User: The target is a MarR family protein from Latilactobacillus.

Target sequence: MQPETDSNLVDRFNEWYLQIGQIYNKINHLTVTHDLTYDQFLILREVKLNPNIEVAKLSESFDLSGPAISRKINVLFRKHLIVKNRSDEMDQRKVFISLNEQGLRMVDQLEVDFYLFFKHFKDDGNADLSQLFAQTNHLFDTLDKWEPNSDIID

Starting minibinder: SGLTPEQYVAILSRLVARRIEREPFVTMDQIDRFIDAFVAAVREEERRLTGDERLVDAFTRDLDAEIMRSYEAWKELYIARQREFAAQ

Modelled complex:
Amino acid sequence: MQPETDSNLVDRFNEWYLQIGQIYNKINHLTVTHDLTYDQFLILREVKLNPNIEVAKLSESFDLSGPAISRKINVLFRKHLIVKNRSDEMDQRKVFISLNEQGLRMVDQLEVDFYLFFKHFKDDGNADLSQLFAQTNHLFDTLDKWEPNSDIID
Amino acid sequence: SGLTPEQYVAILSRLVARRIEREPFVTMDQIDRFIDAFVAAVREEERRLTGDERLVDAFTRDLDAEIMRSYEAWKELYIARQREFAAQ
């Protein structure tokens, strides 16, 4: 591999970024074969780990608005994967979410599918996924703290 | 001019469909954030037109309900398009 100059850094980043997108597509393909999106799988898994979780907590955990979480939950409800429980009184309009048996089976099957997918990477290439995740998370934390400023000049 | 919730959602549906069709890496969370940004823009316009936060809140509830009526179709379109991308 040749030493790279700063002029090549943008090209290398663009290639790396597109490769990250390809990883997402392969992951999303695992859930799409079950007529689910990856975000729906993550919600179902969170509900499995935290039965009777409040919808407001899901909104916080996924950093999504209340309406956005409600739309996702309504789709999962219509697919017969979750049960909605209310605090029952009109002035207590908290909604709690649990998996039904079909939802649990779906999550368990998908967890097996993901296990087999990641086992393939572990077995084939000595991929250090922990280091990859750590470096990627560090980059995202740095970018999340960065604020554009019209006076950032030099 | 004041559009109805149905008219706003017709516009939103075209925008959502275009993103799904043309962006192979778009996530449903990004689609949901896009919907939220659209709703925020509509709220600002309704606030400008009415000057009454209670009317804006009522309009937003109607808008959210109309969005929900279309949302399942948008998700199904997303899944179908992602299957097409995966087959390439």
């Amino acid at each position: 591999m040749q030493p790279e100059t700063d002029s090549n850094l943008v090209d290398r980043f663009n290639e790396w970024y597109l490769q990250i997108g390809q990883i997402y597509n392969k992951i999303n393909h695992l859930t799409v074969t079950h007529d689910l999106t990856y975000d729906q799988f993550l919600i179902l898994r969170e509900v499995k780990l935290n039965p009777n979780i409040e919808v407001a907590k899901l909104s916080e955990s996924f950093d999504l608005s209340g309406p956005a979480i409600s739309r996702k939950i309504n789709v999962l409800f219509r697919k017969h994967l979750i049960v909605k429980n209310r605090s029952d009184e009109m002035d207590q309009r908290k909604v709690f979410i649990s998996l039904n048996e079909q939802g649990l089976r779906m999550v368990d099957q998908l967890e097996v599918d993901f296990y087999l997918f990641f086992k393939h990477f572990k077995d084939d290439g000595n991929a250090d996924l922990s280091q990859l995740f750590a470096q990627t998370n560090h980059l995202f934390d740095t970018l999340d703290k960065w604020e554009p400023n019209s006076d950032i000049i030099d | 001019s004041g559009l109805t919730p149905e008219q706003y959602v017709a516009i939103l549906s075209r925008l959502v469909a275009r993103r799904i069709e043309r962006e192979p890496f778009v996530t449903m969370d990004q689609i949901d954030r896009f919907i939220d940004a659209f709703v925020a823009a509509v709220r600002e316009e309704e606030r400008r037109l009415t000057g009454d936060e209670r009317l804006v809140d009522a309009f937003t509830r109607d808008l959210d309900a109309e969005i929900m009526r279309s949302y399942e179709a948008w998700k199904e379109l997303y899944i179908a398009r992602q299957r097409e991308f995966a087959a390439q």

Reply: All structures and binding outcomes discussed here are computed predictions, not laboratory measurements.

User: With the starting design as the template, what do the binder mutations Tyr71Trp and Lys75Tyr do?

Reply: The variant scores about level with the template, which stays. Trp71 keeps tyrosine's contacts with target Arg71 and Val75 and adds Lys72. Tyr75 removes a positive charge beside target Lys79 and hydrogen-bonds to target Gln40 and the Asp35 backbone. The contacts don't explain why these additions bring no gain.

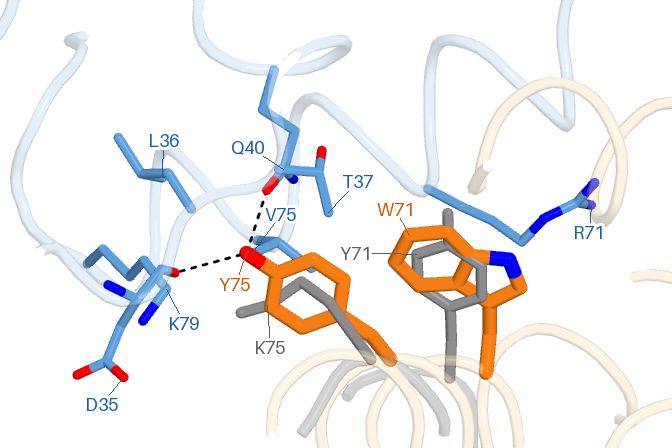
Lys75Tyr and Tyr71Trp, with old side chains in gray, new ones in orange, and target residues including Gln40, Arg71 and Lys79 in blue. These views use one predicted model apiece and draw its polar contacts as dashes; some don't hold up in repeat predictions, and the text doesn't count them.

User: What about Ile67Asp with Gln82Ser?

Reply: This pair scores far below the template, and the binder cannot be placed reliably. Ile67 only grazes target Arg71, as Gln82 does target Asn25, Asn28 and Val32, so the old contacts hardly account for the drop.

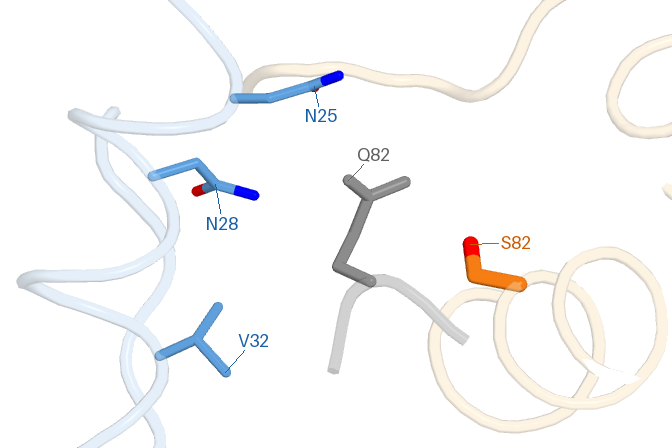
Gln82Ser, overlaid on the template's pose, near target Asn25, Asn28 and Val32.

User: And Phe25Gln with Glu72Lys?

Reply: The calculation strongly disfavors them and gives no dependable pose. Phe25, in a binder loop, rests against target Leu18, Gly21, Gln22 and Asn25, and polar glutamine may replace that ring poorly. Lys72 also reverses a charge near target Val75, so either mutation could be responsible.

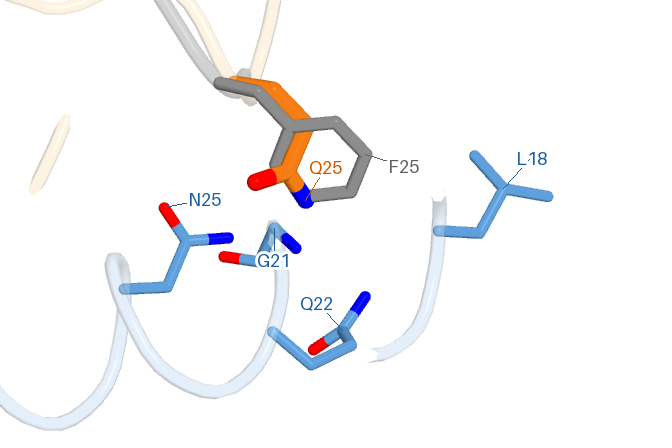
Phe25Gln, overlaid on the template's pose, beside target Leu18, Gly21, Gln22 and Asn25.

User: How do Asp64Ser and Glu72Leu fare?

Reply: They come out far behind in the prediction, with the binder's placement uncertain. Asp64 and Glu72 only brush target Pro67 and Val75, respectively. Losing both acids may reduce attraction to that target helix, which is rich in arginine and lysine.

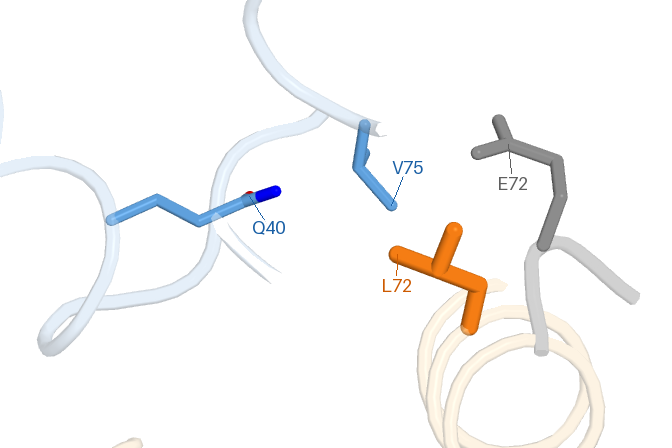
Glu72Leu, overlaid on the template's pose, with target Gln40 and Val75.

User: What happens with Asp29Asn and Arg83Leu?

Reply: The modelled interface improves, and this variant becomes the template. Asp29, in the binder's second helix, forms a salt bridge with target Lys72 but sits near the like charge of target Asp39. Neutral Asn29 hydrogen-bonds to Lys72 and gains a backbone hydrogen bond with Asp39, plausibly because the repulsion is gone.

In the third helix, Leu83 keeps arginine's contact with target Val32 but gives up its salt bridge to target Asp35, which now pairs with binder Lys75. The trial doesn't separate the two contributions.

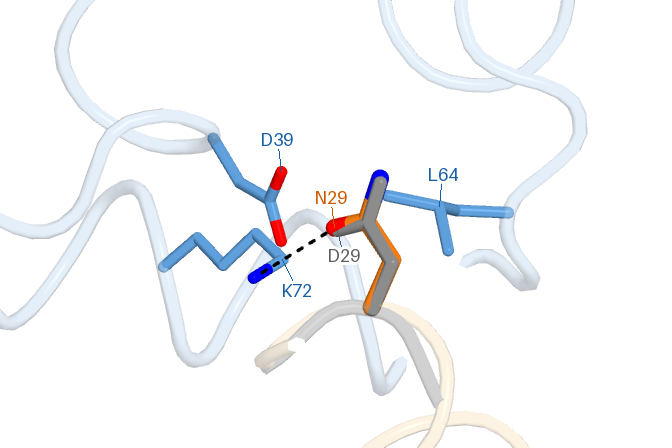
Asp29Asn among target Asp39, Leu64 and Lys72.

User: What do Ile35Tyr and Glu76Arg do?

Reply: They score far below the new template and leave no trustworthy pose. Ile35 lies against target Arg71, where a bulky tyrosine may not fit. Arg76 removes a negative charge near target Asp35, which looks helpful on paper, but its own effect is unknown.

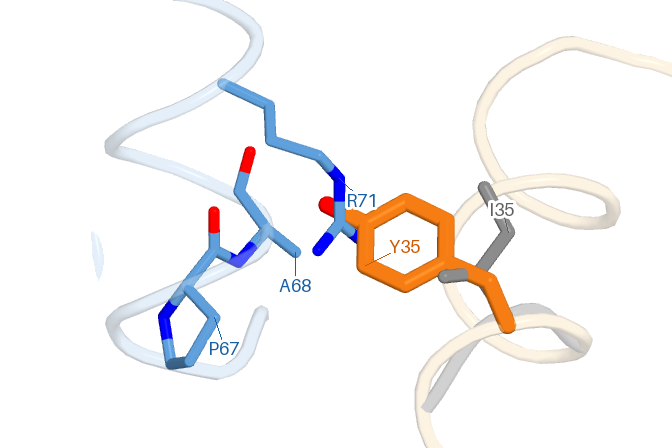
Ile35Tyr, overlaid on the template's pose, near target Pro67, Ala68 and Arg71.

User: And Ile35Val with Glu72Phe?

Reply: This variant falls far behind in the prediction, without a settled position on the target. In the current template Glu72 forms a salt bridge with target Arg78, which phenylalanine cannot make. Valine also shortens the side chain that meets target Arg71.

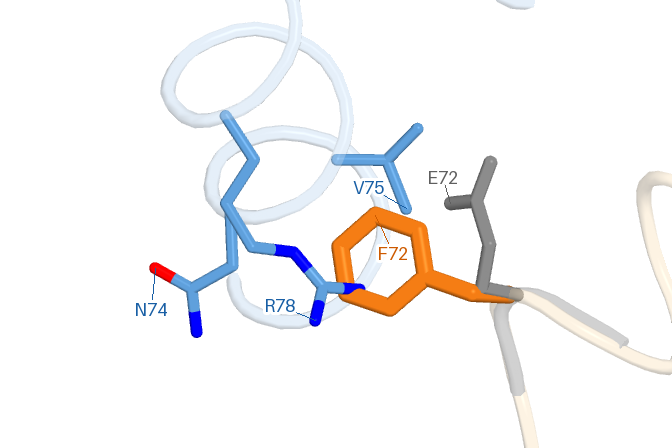
Glu72Phe, overlaid on the template's pose, beside target Asn74, Val75 and Arg78.

User: How about Asn29Lys and Asp36Thr?

Reply: The pair is heavily disfavored by the calculation, and no reliable pose emerges. Lys29 would put a positive charge near target Lys72, asparagine's hydrogen-bond partner. Asp36 hydrogen-bonds to target Ser65 and forms a salt bridge with target Arg71, a pairing unavailable to neutral threonine. Both mutations may contribute.

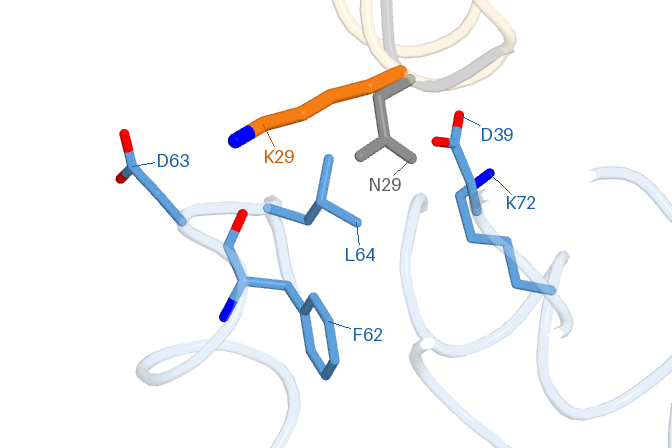
Asn29Lys, overlaid on the template's pose, among target Asp39, Leu64 and Lys72.

User: What comes of Tyr71Leu with Leu83Val?

Reply: The design scores far below the template, and its placement is doubtful. Binder Tyr71 lies across target Arg71 and Val75, while Leu83 meets target Val32. The smaller replacements may cover these helical surfaces less well.

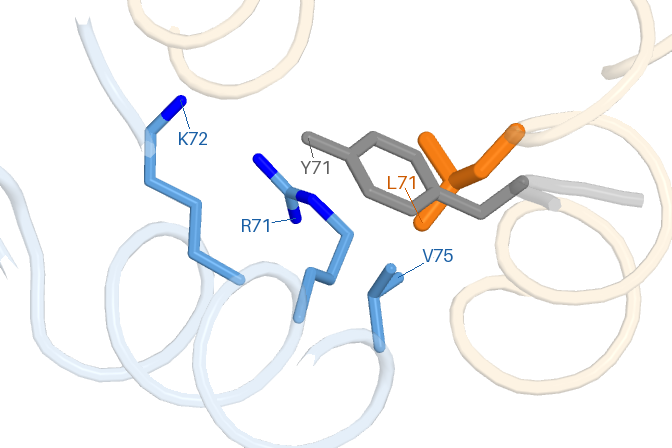
Tyr71Leu with target Arg71, Lys72 and Val75.

User: And Tyr71Ala with Ile79Lys?

Reply: These also come out far behind in the prediction, with no credible pose. Ala71 loses the ring facing target Arg71 and Val75. Lys79 brings a charge to where isoleucine nestles against target Val32, Asp35 and Leu36. Lost nonpolar packing at either site is a plausible cause.

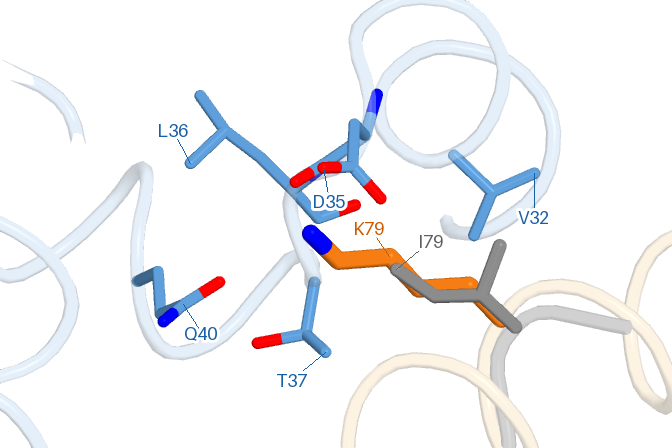
Ile79Lys, overlaid on the template's pose, near target Val32, Asp35, Leu36 and Thr37.

User: What about Ile35Val paired with Gln82His?

Reply: The modelled interface deteriorates, so the template stays. His82 keeps glutamine's hydrogen bond to target Asn28, adds one to Asn25 and touches Tyr24. However, Val35 scarcely reaches target Arg71, and binder Ile79 loses contact with target Leu36. Those packing losses may outweigh the gains.

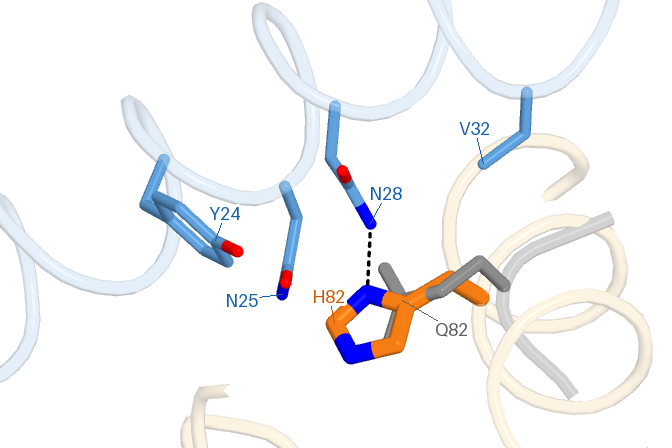
Gln82His beside target Tyr24, Asn25, Asn28 and Val32.

User: How do Asp64Glu and Lys75Asp compare?

Reply: Together they score far above the template, and both are carried forward. Asp64 has no stable target contact, whereas the longer Glu64 reaches target Pro67 and forms a salt bridge with Arg71. Asp75 gives up lysine's bonds to target Asp35, but hydrogen-bonds to target Gln40 and turns a like-charge encounter with target Lys79 into a salt bridge. Better charge matching along this basic helix probably explains the gain, though neither mutation is tested alone.

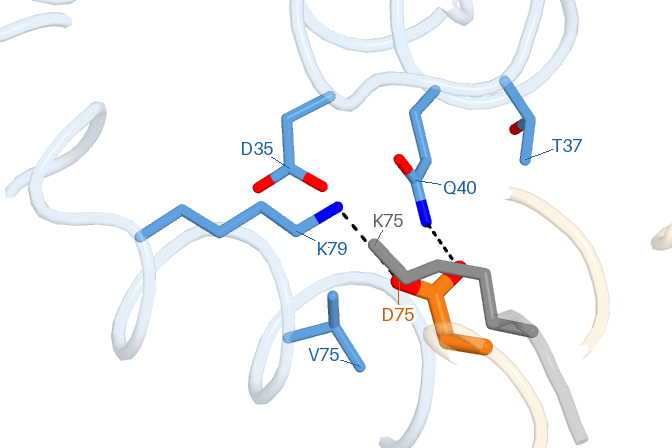
Lys75Asp among target Asp35, Gln40, Val75 and Lys79.

User: What do Phe25Leu and Thr27Trp do?

Reply: The prediction is essentially unchanged, and neither is kept. Leu25 touches target Gly21 in place of Gln22 and Asn25, while Trp27 meets target Tyr24 as threonine does. Binder Asp32 and Ile35 lose contacts with target Arg71. The loop seems to tolerate this hydrophobic pair without net benefit.

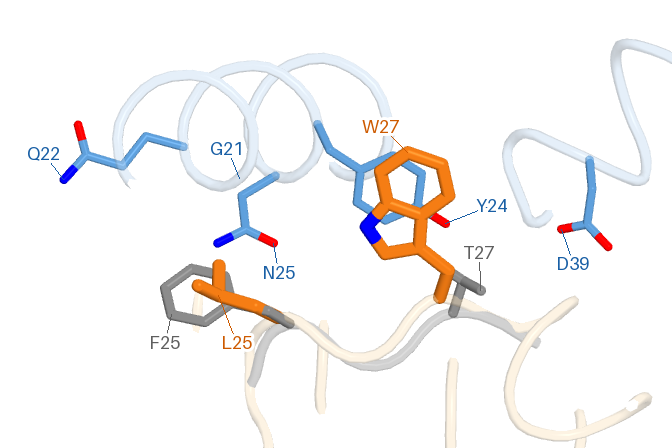
Phe25Leu and Thr27Trp near target Gly21, Gln22, Tyr24 and Asn25.

User: And Glu72Asn with Asp75Lys?

Reply: The modelled interface deteriorates sharply. Glu72's salt bridge to target Arg78 disappears, as do Asp75's salt bridge to target Lys79 and hydrogen bond to Gln40. Both replacements make only glancing contact, which supports the inference that this stretch of the target prefers acidic partners.

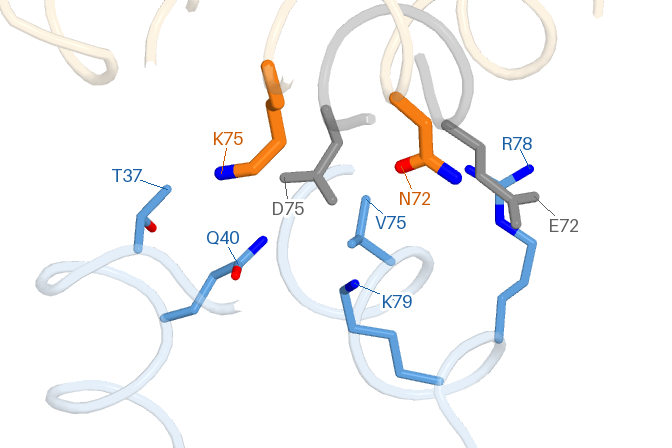
Asp75Lys and Glu72Asn with target Gln40, Val75, Arg78 and Lys79.

User: What happens with Asp36Gly and Tyr71Phe?

Reply: The variant scores below the template. Phe71 preserves the packing against target Arg71 and Val75, but Gly36 loses the hydrogen bond to target Ser65 and the salt bridge to Arg71. Glycine can also destabilize a helix, making it the likelier cause, although a role for tyrosine's hydroxyl isn't excluded.

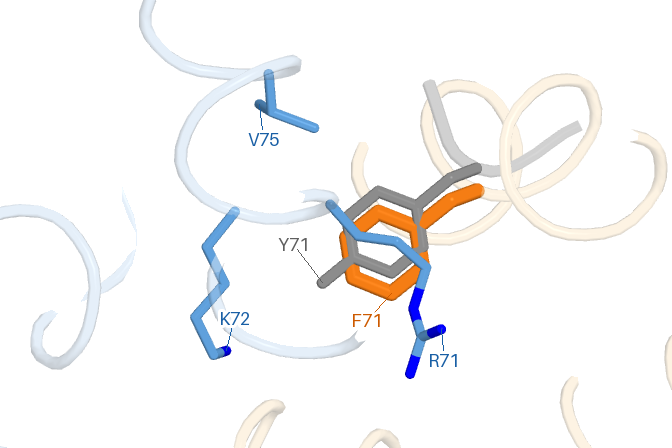
Tyr71Phe beside target Arg71, Lys72 and Val75.

User: Which design is best overall?

Reply: The template carrying Asp29Asn, Asp64Glu, Lys75Asp and Arg83Leu. It scores far above the start, and its interface is predicted with confidence.

Its sequence: SGLTPEQYVAILSRLVARRIEREPFVTMNQIDRFIDAFVAAVREEERRLTGDERLVDAFTRDLEAEIMRSYEAWDELYIARQLEFAAQ

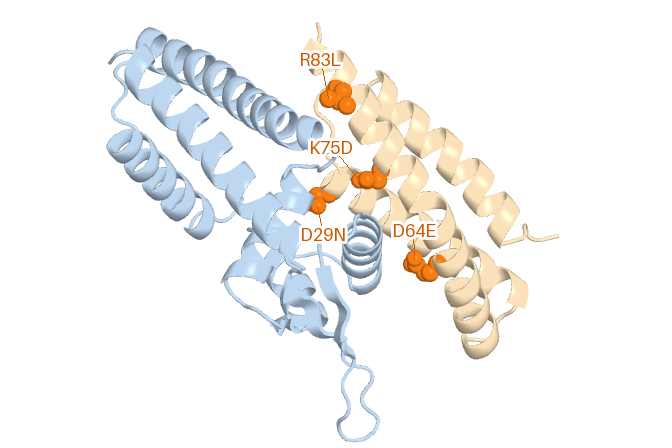
The whole complex, with the target pale blue, the binder pale orange, and side chains that differ from the start as orange spheres.

User: What does this target want from a binder?

Reply: The predictions favor acids facing its basic helix: binder Asp32, Asp36 and Glu64 around target Arg71, Glu72 opposite target Arg78, and Asp75 opposite target Lys79. At binder position 29, near both target Asp39 and Lys72, they favor a neutral hydrogen-bonding side chain such as asparagine.

They also favor nonpolar packing around those charges: a hydrophobic residue at binder position 25, isoleucine at 35, an aromatic ring at 71, and Ile79 and Leu83 against target Val32.

Since the mutations come in pairs, these individual preferences are inferences. With that caution, the predictions argue against removing the acids at binder positions 36 and 72, placing lysine at 29, 75 or 79, resizing Ile35, or trading the ring at 71 for a smaller aliphatic side chain.